Student: How does a binder grip an exposed strand whose greasy side chains lie among lysines, arginines and glutamate? That is the problem at this site on bacterial glycine cleavage system H protein.

The target: MGEITFVRSCVLAPGLFYKIEEHLWLRPEADGSITLGYTDVAQTTAGRILVVSFRPVGARYKKGKTIAIVESGKWLGPLRAPMDGTLVAANEILLADAGLVNRSPYKKGWIVRFKPDELDLTGFVSVEDAAQEYENFMERRNLDDCIHCEGYEFPDD

The starting minibinder: MKYYYEVKYKKKGEEAYKLRKAFLEKEAKEAKEYFYQSIPNIDDDEDVEDIILEQKETPEELR

Co-folded model of the target and the binder:
């Protein structure tokens, strides 16, 4: 496993691609699917995640269509398909414990798995570029740290 | 009232979210309904990058 990247106290996992404007991470899987989730910065800024809901698994979605919705006490927003494809799995553990998005954003807190019609990483960047983008984001928002509550699981745990 | 809610959106290429509609603290359910009702239109709008519902603090002079 590659090394964890830190931006201040926030963590970026190795081996992922990032779309910072949506706080989205993407892991290509060996079977050609992609796993999608939210970053450590996202779980910090959103606060405690209360509800995750999913669109029907097995259905096809065009780029930009909503495939999951995430709710905290102060924020509600969609996770949208990053490319054309099929929603092939939802992390149903989150229906009982949405707080895994906060406590394990890169492991147990993954949101959906998606099978793209064709893998298109346009708009996604490597961890190195994502770290620079997050440094800028945190400076503009006066965000000094991430919040790692008790039980927080780092990517290499 | 200490809080209110905004449903706001951001167009592609823009950094700032624009207010679509605001709701009073007692209207939290209405704000969520409005957000969910907006999803089909947002999903079809190629110019919209994001839509969110956000809780905001009411300025002290208005509490």
């Amino acid at each position: 496993m590659g090394e964890i990247t830190f931006v201040r106290s926030c963590v970026l996992a190795p081996g992922l691609f990032y779309k910072i404007e949506e706080h989205l991470w993407l892991r290509p899987e060996a079977d050609g699917s992609i796993t999608l989730g939210y970053t450590d910065v996202a779980q910090t800024t959103a606060g405690r995640i209360l509800v995750v809901s999913f669109r029907p698994v097995g259905a096809r979605y065009k780029k930009g269509k909503t495939i999951a919705i995430v709710e905290s006490g102060k924020w509600l927003g969609p996770l949208r398909a990053p490319m054309d494809g099929t929603l092939v799995a939802a992390n149903e553990i989150l229906l009982a414990d949405a707080g895994l998005v906060n406590r394990s954003p890169y492991k147990k807190g993954w949101i959906v798995r998606f099978k793209p019609d064709e893998l298109d990483l346009t708009g996604f960047v490597s961890v190195e570029d994502a770290a620079q983008e997050y440094e800028n984001f945190m400076e503009r928002r006066n965000l000094d740290d991430c919040i790692h509550c008790e039980g927080y699981e780092f990517p290499d745990d | 009232m200490k809080y209110y809610y905004e449903v706001k959106y951001k167009k592609k290429g823009e950094e700032a979210y624009k207010l679509r509609k605001a709701f009073l603290e007692k209207e939290a359910k209405e704000a969520k309904e409005y957000f969910y009702q907006s999803i089909p239109n947002i999903d079809d709008d190629e110019d919209v990058e994001d839509i969110i519902l956000e809780q905001k603090e009411t300025p002290e002079e208005l509490r």

Tutor: It has to cover nonpolar surface while finding partners for the polar groups it shields from water. Every structure and binding outcome here is a prediction from a modelled interface, not a measurement.

Student: Take the binder mutant Lys32Val + Ile51Tyr. Helix residue Lys32 forms a salt bridge with target Glu71, while strand residue Ile51 grazes target Leu76, Gly77 and Pro78. What happens?

Tutor: Predicted binding is reduced, with no reliable bound arrangement. Losing the charge pair or crowding the strand could each explain it. The starting design remains the parent, the best so far, on which mutants are built.

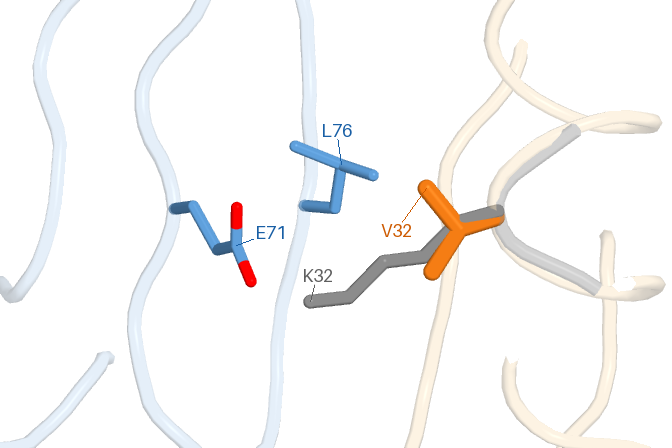
Lys32Val near target Glu71 and Leu76, with the old side chain gray, the new one orange and target residues blue. In every panel, a dashed line is a polar contact in that particular model; the text counts only contacts that most of the models share.

Student: What about Phe35Val? That helix phenylalanine rests against target Ile69, Leu76 and Gly77.

Tutor: It scores below the parent, and its placement is uncertain. Valine is probably too short to cover the patch.

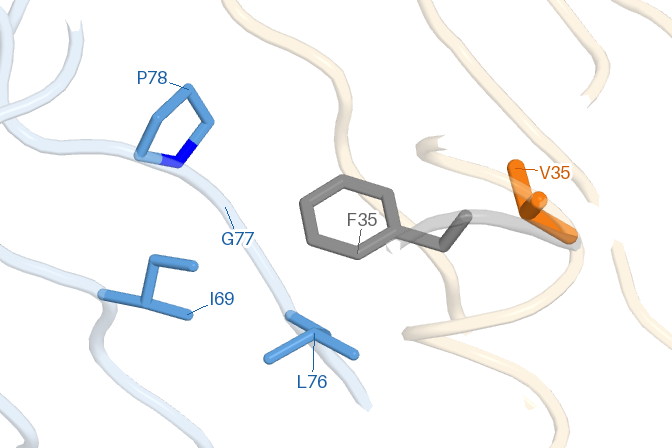
Phe35Val beside target Ile69, Leu76, Gly77 and Pro78.

Student: Binder Gln55, on the strand, lies against target Lys74, and their backbones share a hydrogen bond. How does Gln55Arg fare?

Tutor: Predicted binding is improved, and this becomes the parent. Arginine keeps the same contacts, so they don't explain the gain.

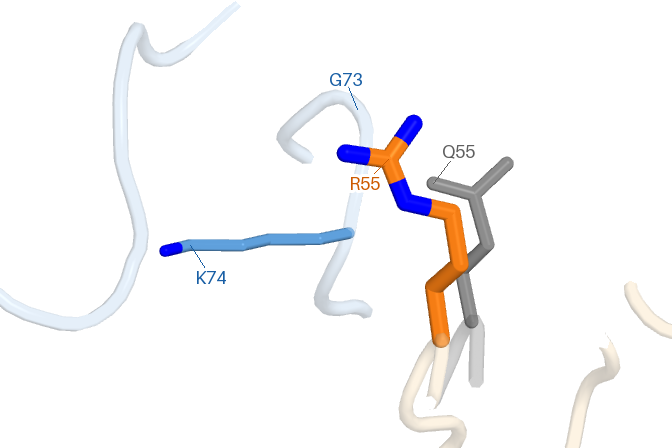
Gln55Arg beside target Gly73 and Lys74.

Student: And Phe35His + Ile51Asn? In this parent, Phe35 also reaches target Pro78, and Ile51 brushes target Gly77, Pro78 and Arg80.

Tutor: The modelled interaction gets much weaker, with no dependable pose. Both substitutions bring polar groups toward largely nonpolar surface, which may be costly, but their effects can't be separated.

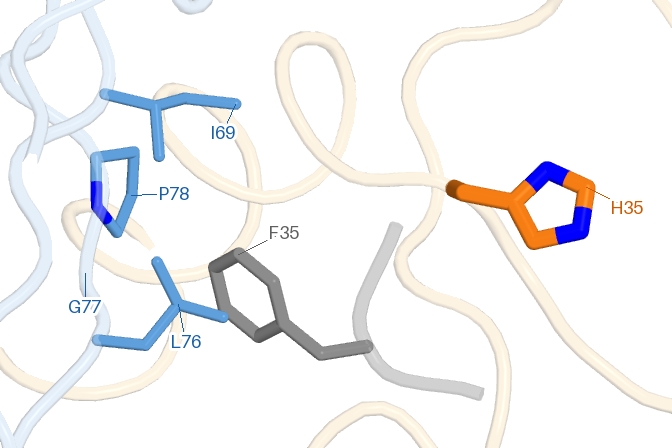
Phe35His with target Ile69, Leu76, Gly77 and Pro78.

Student: Binder Asp43, on the helix, touches target Lys65, hydrogen-bonds to the backbone and side chain of target Thr66, and pairs with the target's Arg55 and Arg80. What does Asp43Tyr do?

Tutor: It is predicted to be very damaging, and no convincing complex forms. A bulky neutral ring probably can't replace a small carboxylate in that polar network.

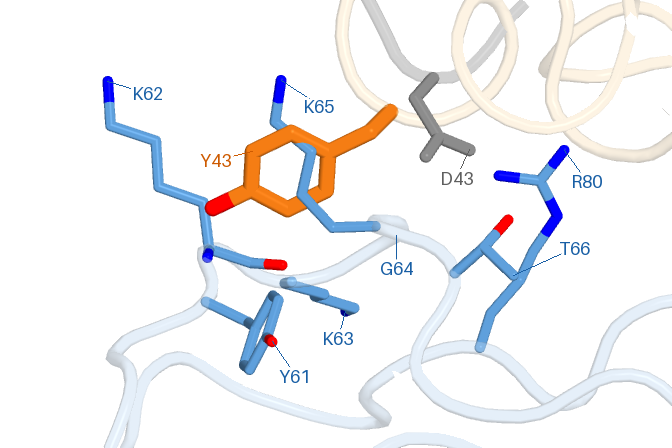
Asp43Tyr among target Gly64, Lys65, Thr66 and Arg80.

Student: Ile51Asp changes the isoleucine that skims target Gly77, Pro78 and Arg80. What is predicted?

Tutor: A strongly negative effect, leaving the binder's position unresolved. Despite the nearby arginine, stripping water from a carboxylate may cost too much, and aspartate also suits strands poorly.

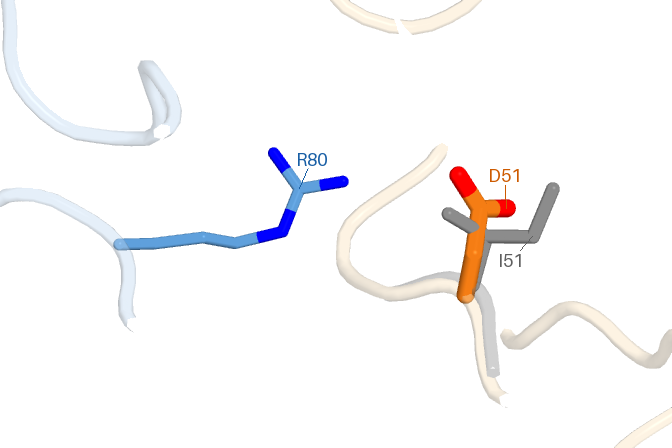
Ile51Asp near target Arg80.

Student: Next along the binder strand, Ile52 leans on target Trp75. What about Ile52Leu?

Tutor: Predicted binding is essentially unchanged, so the parent keeps isoleucine. Leucine only grazes target Trp75, Leu76 and Gly77, but its similar size and greasiness may suffice.

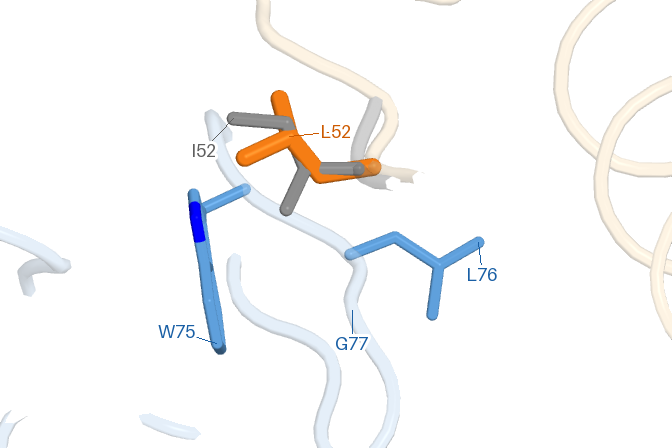
Ile52Leu alongside target Trp75, Leu76 and Gly77.

Student: And Leu53Trp? Binder Leu53 meets target Leu76 through both side-chain packing and a hydrogen bond between backbones.

Tutor: That mutant scores far below the parent and has no trustworthy pose. The large indole may keep the two strands from pairing.

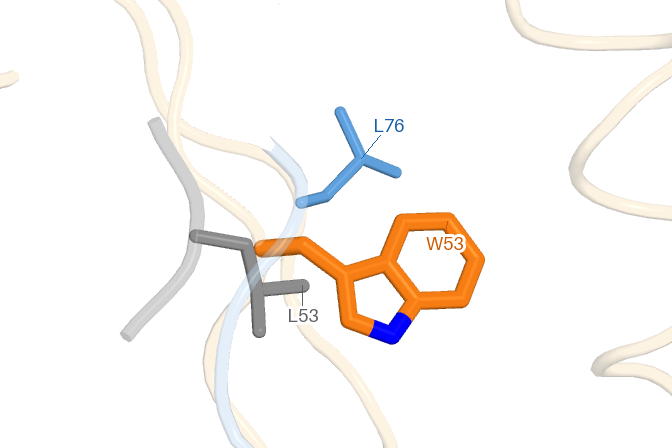
Leu53Trp next to target Leu76.

Student: What if the isoleucine against target Trp75 becomes aromatic, as in Ile52Tyr?

Tutor: The modelled interaction gets much stronger, giving a new parent. Tyrosine still lies against Trp75, plausibly offering its indole a broader, flatter face. Elsewhere, binder Asp50 gains contact with target Arg80, while binder Asp43 loses its salt bridge to that arginine and its packing against target Thr66.

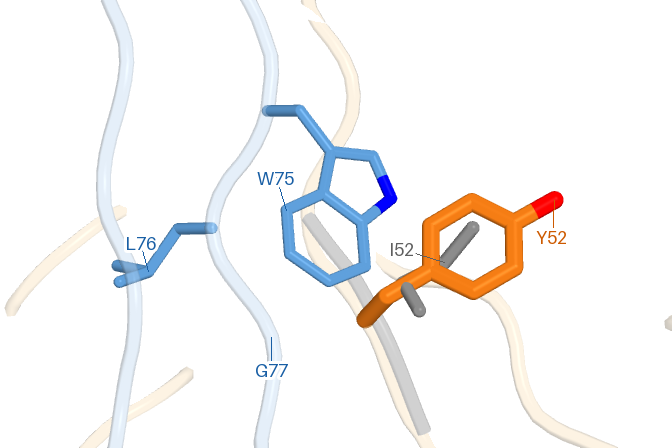
Ile52Tyr with target Trp75, Leu76 and Gly77.

Student: Consider Tyr36Leu + Arg55Ile. On the binder, helix residue Tyr36 covers target Ile69 and Leu76, and Arg55 pairs with target Lys74.

Tutor: Predicted binding is sharply reduced. Ile55 preserves the backbone bond and packing, but Leu36 reaches only Ile69. Binder Lys32, Phe35 and Asp50 lose packing against target Glu71, Pro78 and Arg80 respectively, though Asp43 regains it against target Thr66. Thinner helix coverage may be responsible, but neither substitution is isolated.

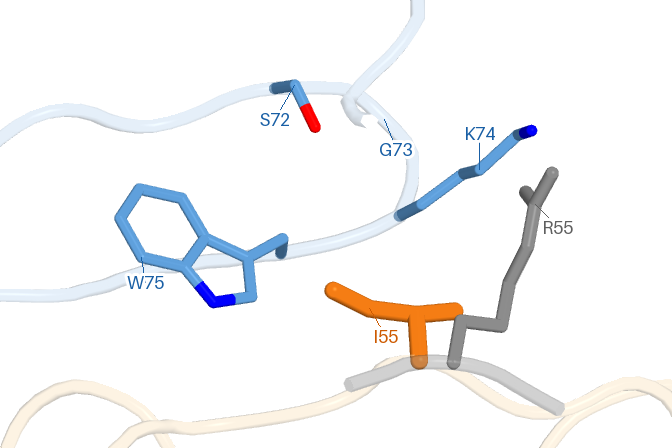
Arg55Ile near target Gly73, Lys74 and Trp75.

Student: How about Phe35Ala + Arg55Gly? The ring sits over target Leu76, Gly77 and Pro78, and the arginine against target Lys74.

Tutor: The predicted effect is strongly negative, with no settled binding mode. Alanine likely leaves the patch bare and glycine may loosen the strand, so either could contribute.

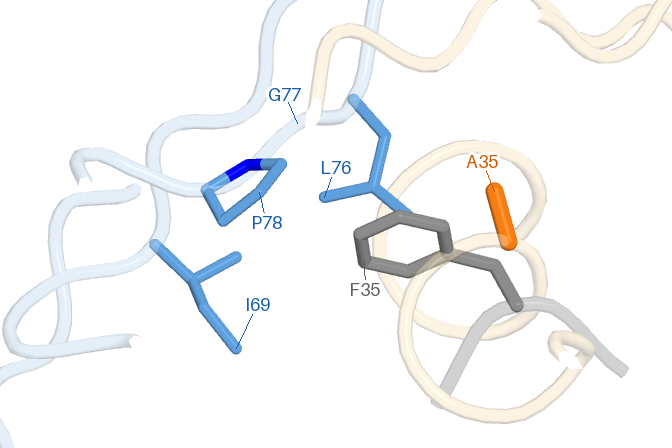
Phe35Ala facing target Ile69, Leu76, Gly77 and Pro78.

Student: Binder Asp43 currently pairs with the target's Arg55 and hydrogen-bonds to its Lys65 and Thr66. What does Asp43Glu give?

Tutor: Greatly reduced predicted binding, without a credible pose. Since the charge is the same, this network seems to depend on aspartate's shorter reach.

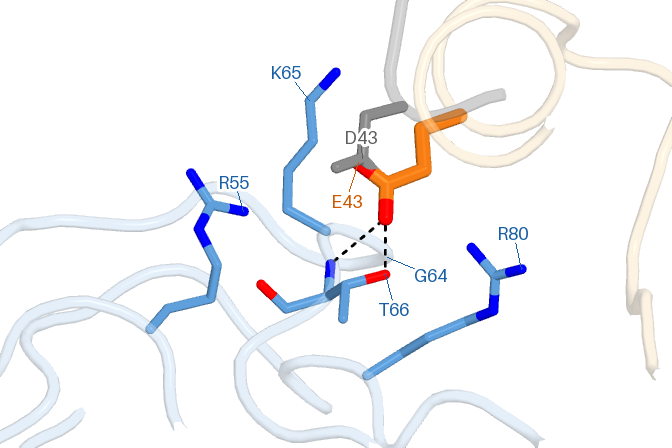
Asp43Glu among target Arg55, Lys65, Thr66 and Arg80.

Student: And Leu53His, at the leucine paired with target Leu76?

Tutor: It is predicted to be highly damaging, and the bound geometry is unclear. Histidine and tryptophan both retain the backbone groups, which suggests that leucine's compact, nonpolar side chain matters too.

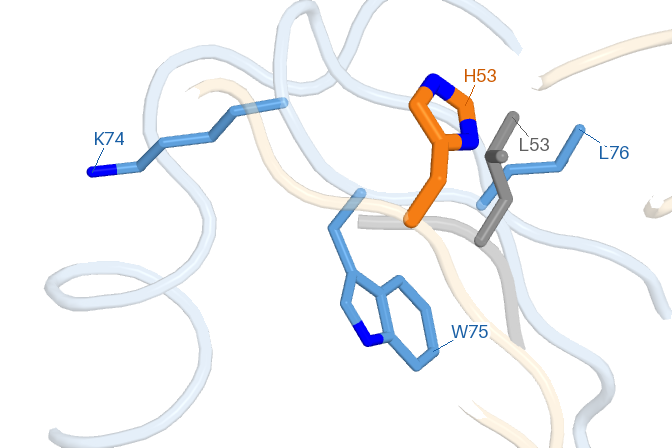
Leu53His beside target Lys74, Trp75 and Leu76.

Student: Ile51Phe + Glu54Leu changes two strand residues with light contacts, the first to target Gly77 and Pro78, the second to target Lys74. What follows?

Tutor: The pair scores far below the parent and can't be placed reliably. A ring at binder position 51 may crowd the interface, or the glutamate's attraction to the lysine may be missed.

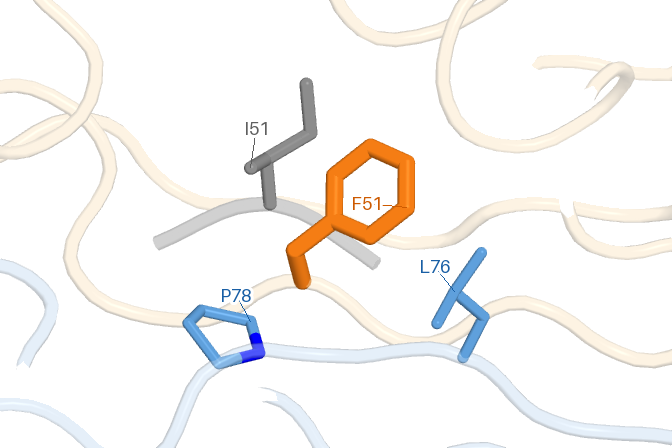
Ile51Phe near target Leu76 and Pro78.

Student: Binder Asp45 sits in a loop with no lasting target contact. What about Asp45Gly?

Tutor: The predicted effect is positive, and the glycine is carried forward. It just brushes target Lys65, while binder Lys32 loses packing against target Glu71. Those contacts don't explain the gain; perhaps glycine lets the loop turn more easily.

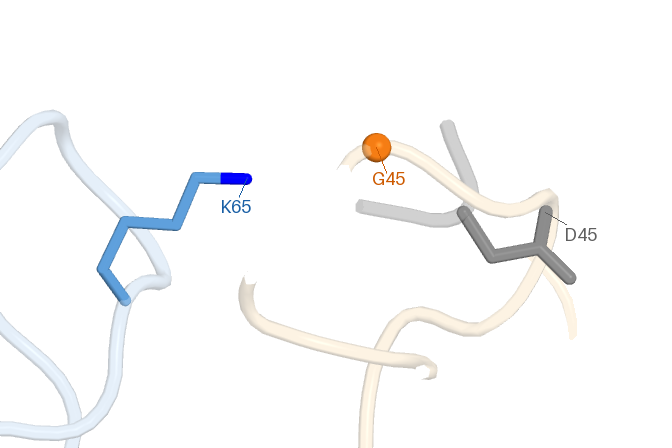
Asp45Gly near target Lys65.

Student: And Asn41Glu + Arg55Leu? The helix asparagine has no consistent target partner, while the arginine has its packing and backbone bond with target Lys74.

Tutor: Together they are predicted to be advantageous, and both join the parent. Glu41 makes no steady contact, and Leu55 keeps both interactions. A more negative binder might suit this lysine- and arginine-rich site, but neither substitution can be credited alone.

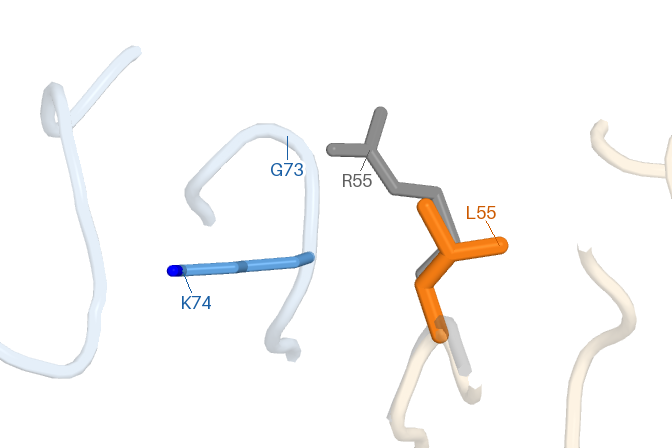
Arg55Leu beside target Gly73 and Lys74.

Student: Phe35Tyr adds a hydroxyl to the ring covering target Ile69, Leu76, Gly77 and Pro78. How does it compare?

Tutor: The modelled interaction gets far weaker, so phenylalanine stays. Tyrosine holds Leu76 and Gly77 but loses the other two, while binder Ile39 picks up Ile69. The hydroxyl probably displaces the ring from a snug nonpolar seat.

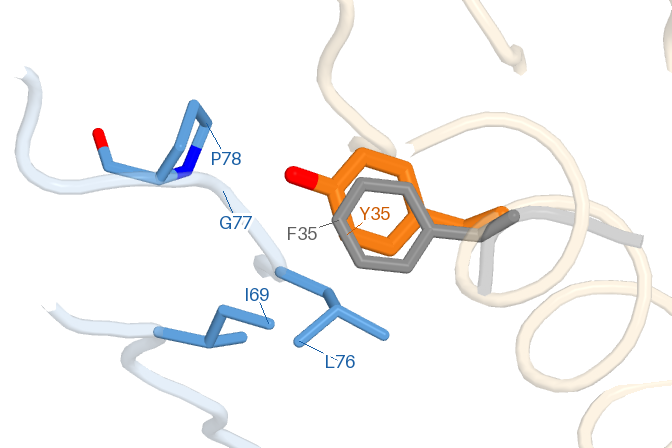
Phe35Tyr with target Ile69, Leu76, Gly77 and Pro78.

Student: Which design ranks highest overall?

Tutor: The one carrying Asn41Glu + Asp45Gly + Ile52Tyr + Gln55Leu, whose predicted binding is greatly improved over the start.

Its sequence: MKYYYEVKYKKKGEEAYKLRKAFLEKEAKEAKEYFYQSIPEIDDGEDVEDIYLELKETPEELR

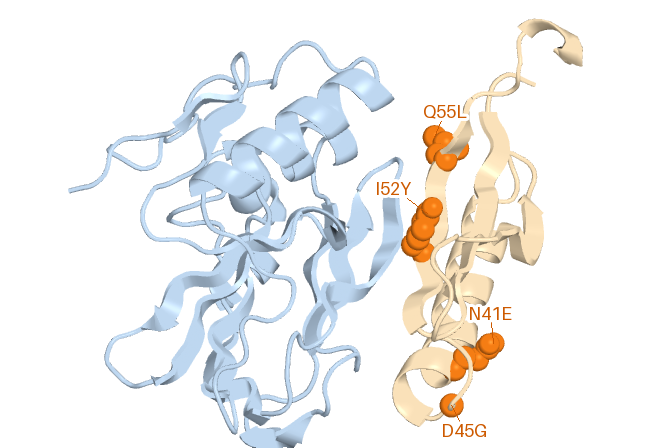
The whole final complex, with the target pale blue, the binder pale orange and side chains that differ from the start as orange spheres.

Student: So what does this target want from a binder?

Tutor: The predictions favor a strand that pairs with the target's backbone, binder Leu53 with target Leu76 and binder position 55 with target Lys74. Position 53 prefers leucine to either ring, position 55 accommodates arginine or leucine, and tyrosine at 52 suits target Trp75.

On the binder helix, they favor Phe35 over target Ile69, Leu76, Gly77 and Pro78, supported by Tyr36 and Ile39. Charged residues line the rim: binder Asp43 engages target Thr66 and Arg55, binder Lys32 pairs with target Glu71, and binder Glu49 and Asp50 meet target Arg80. Glycine is favored at loop position 45.

The predictions argue against shrinking Phe35 or adding polarity to it, and against enlarging Asp43, even with its charge intact. Binder Ile51 is also best kept despite its light contact: aspartate there is strongly disfavored, and every paired mutant that replaces it scores below its parent.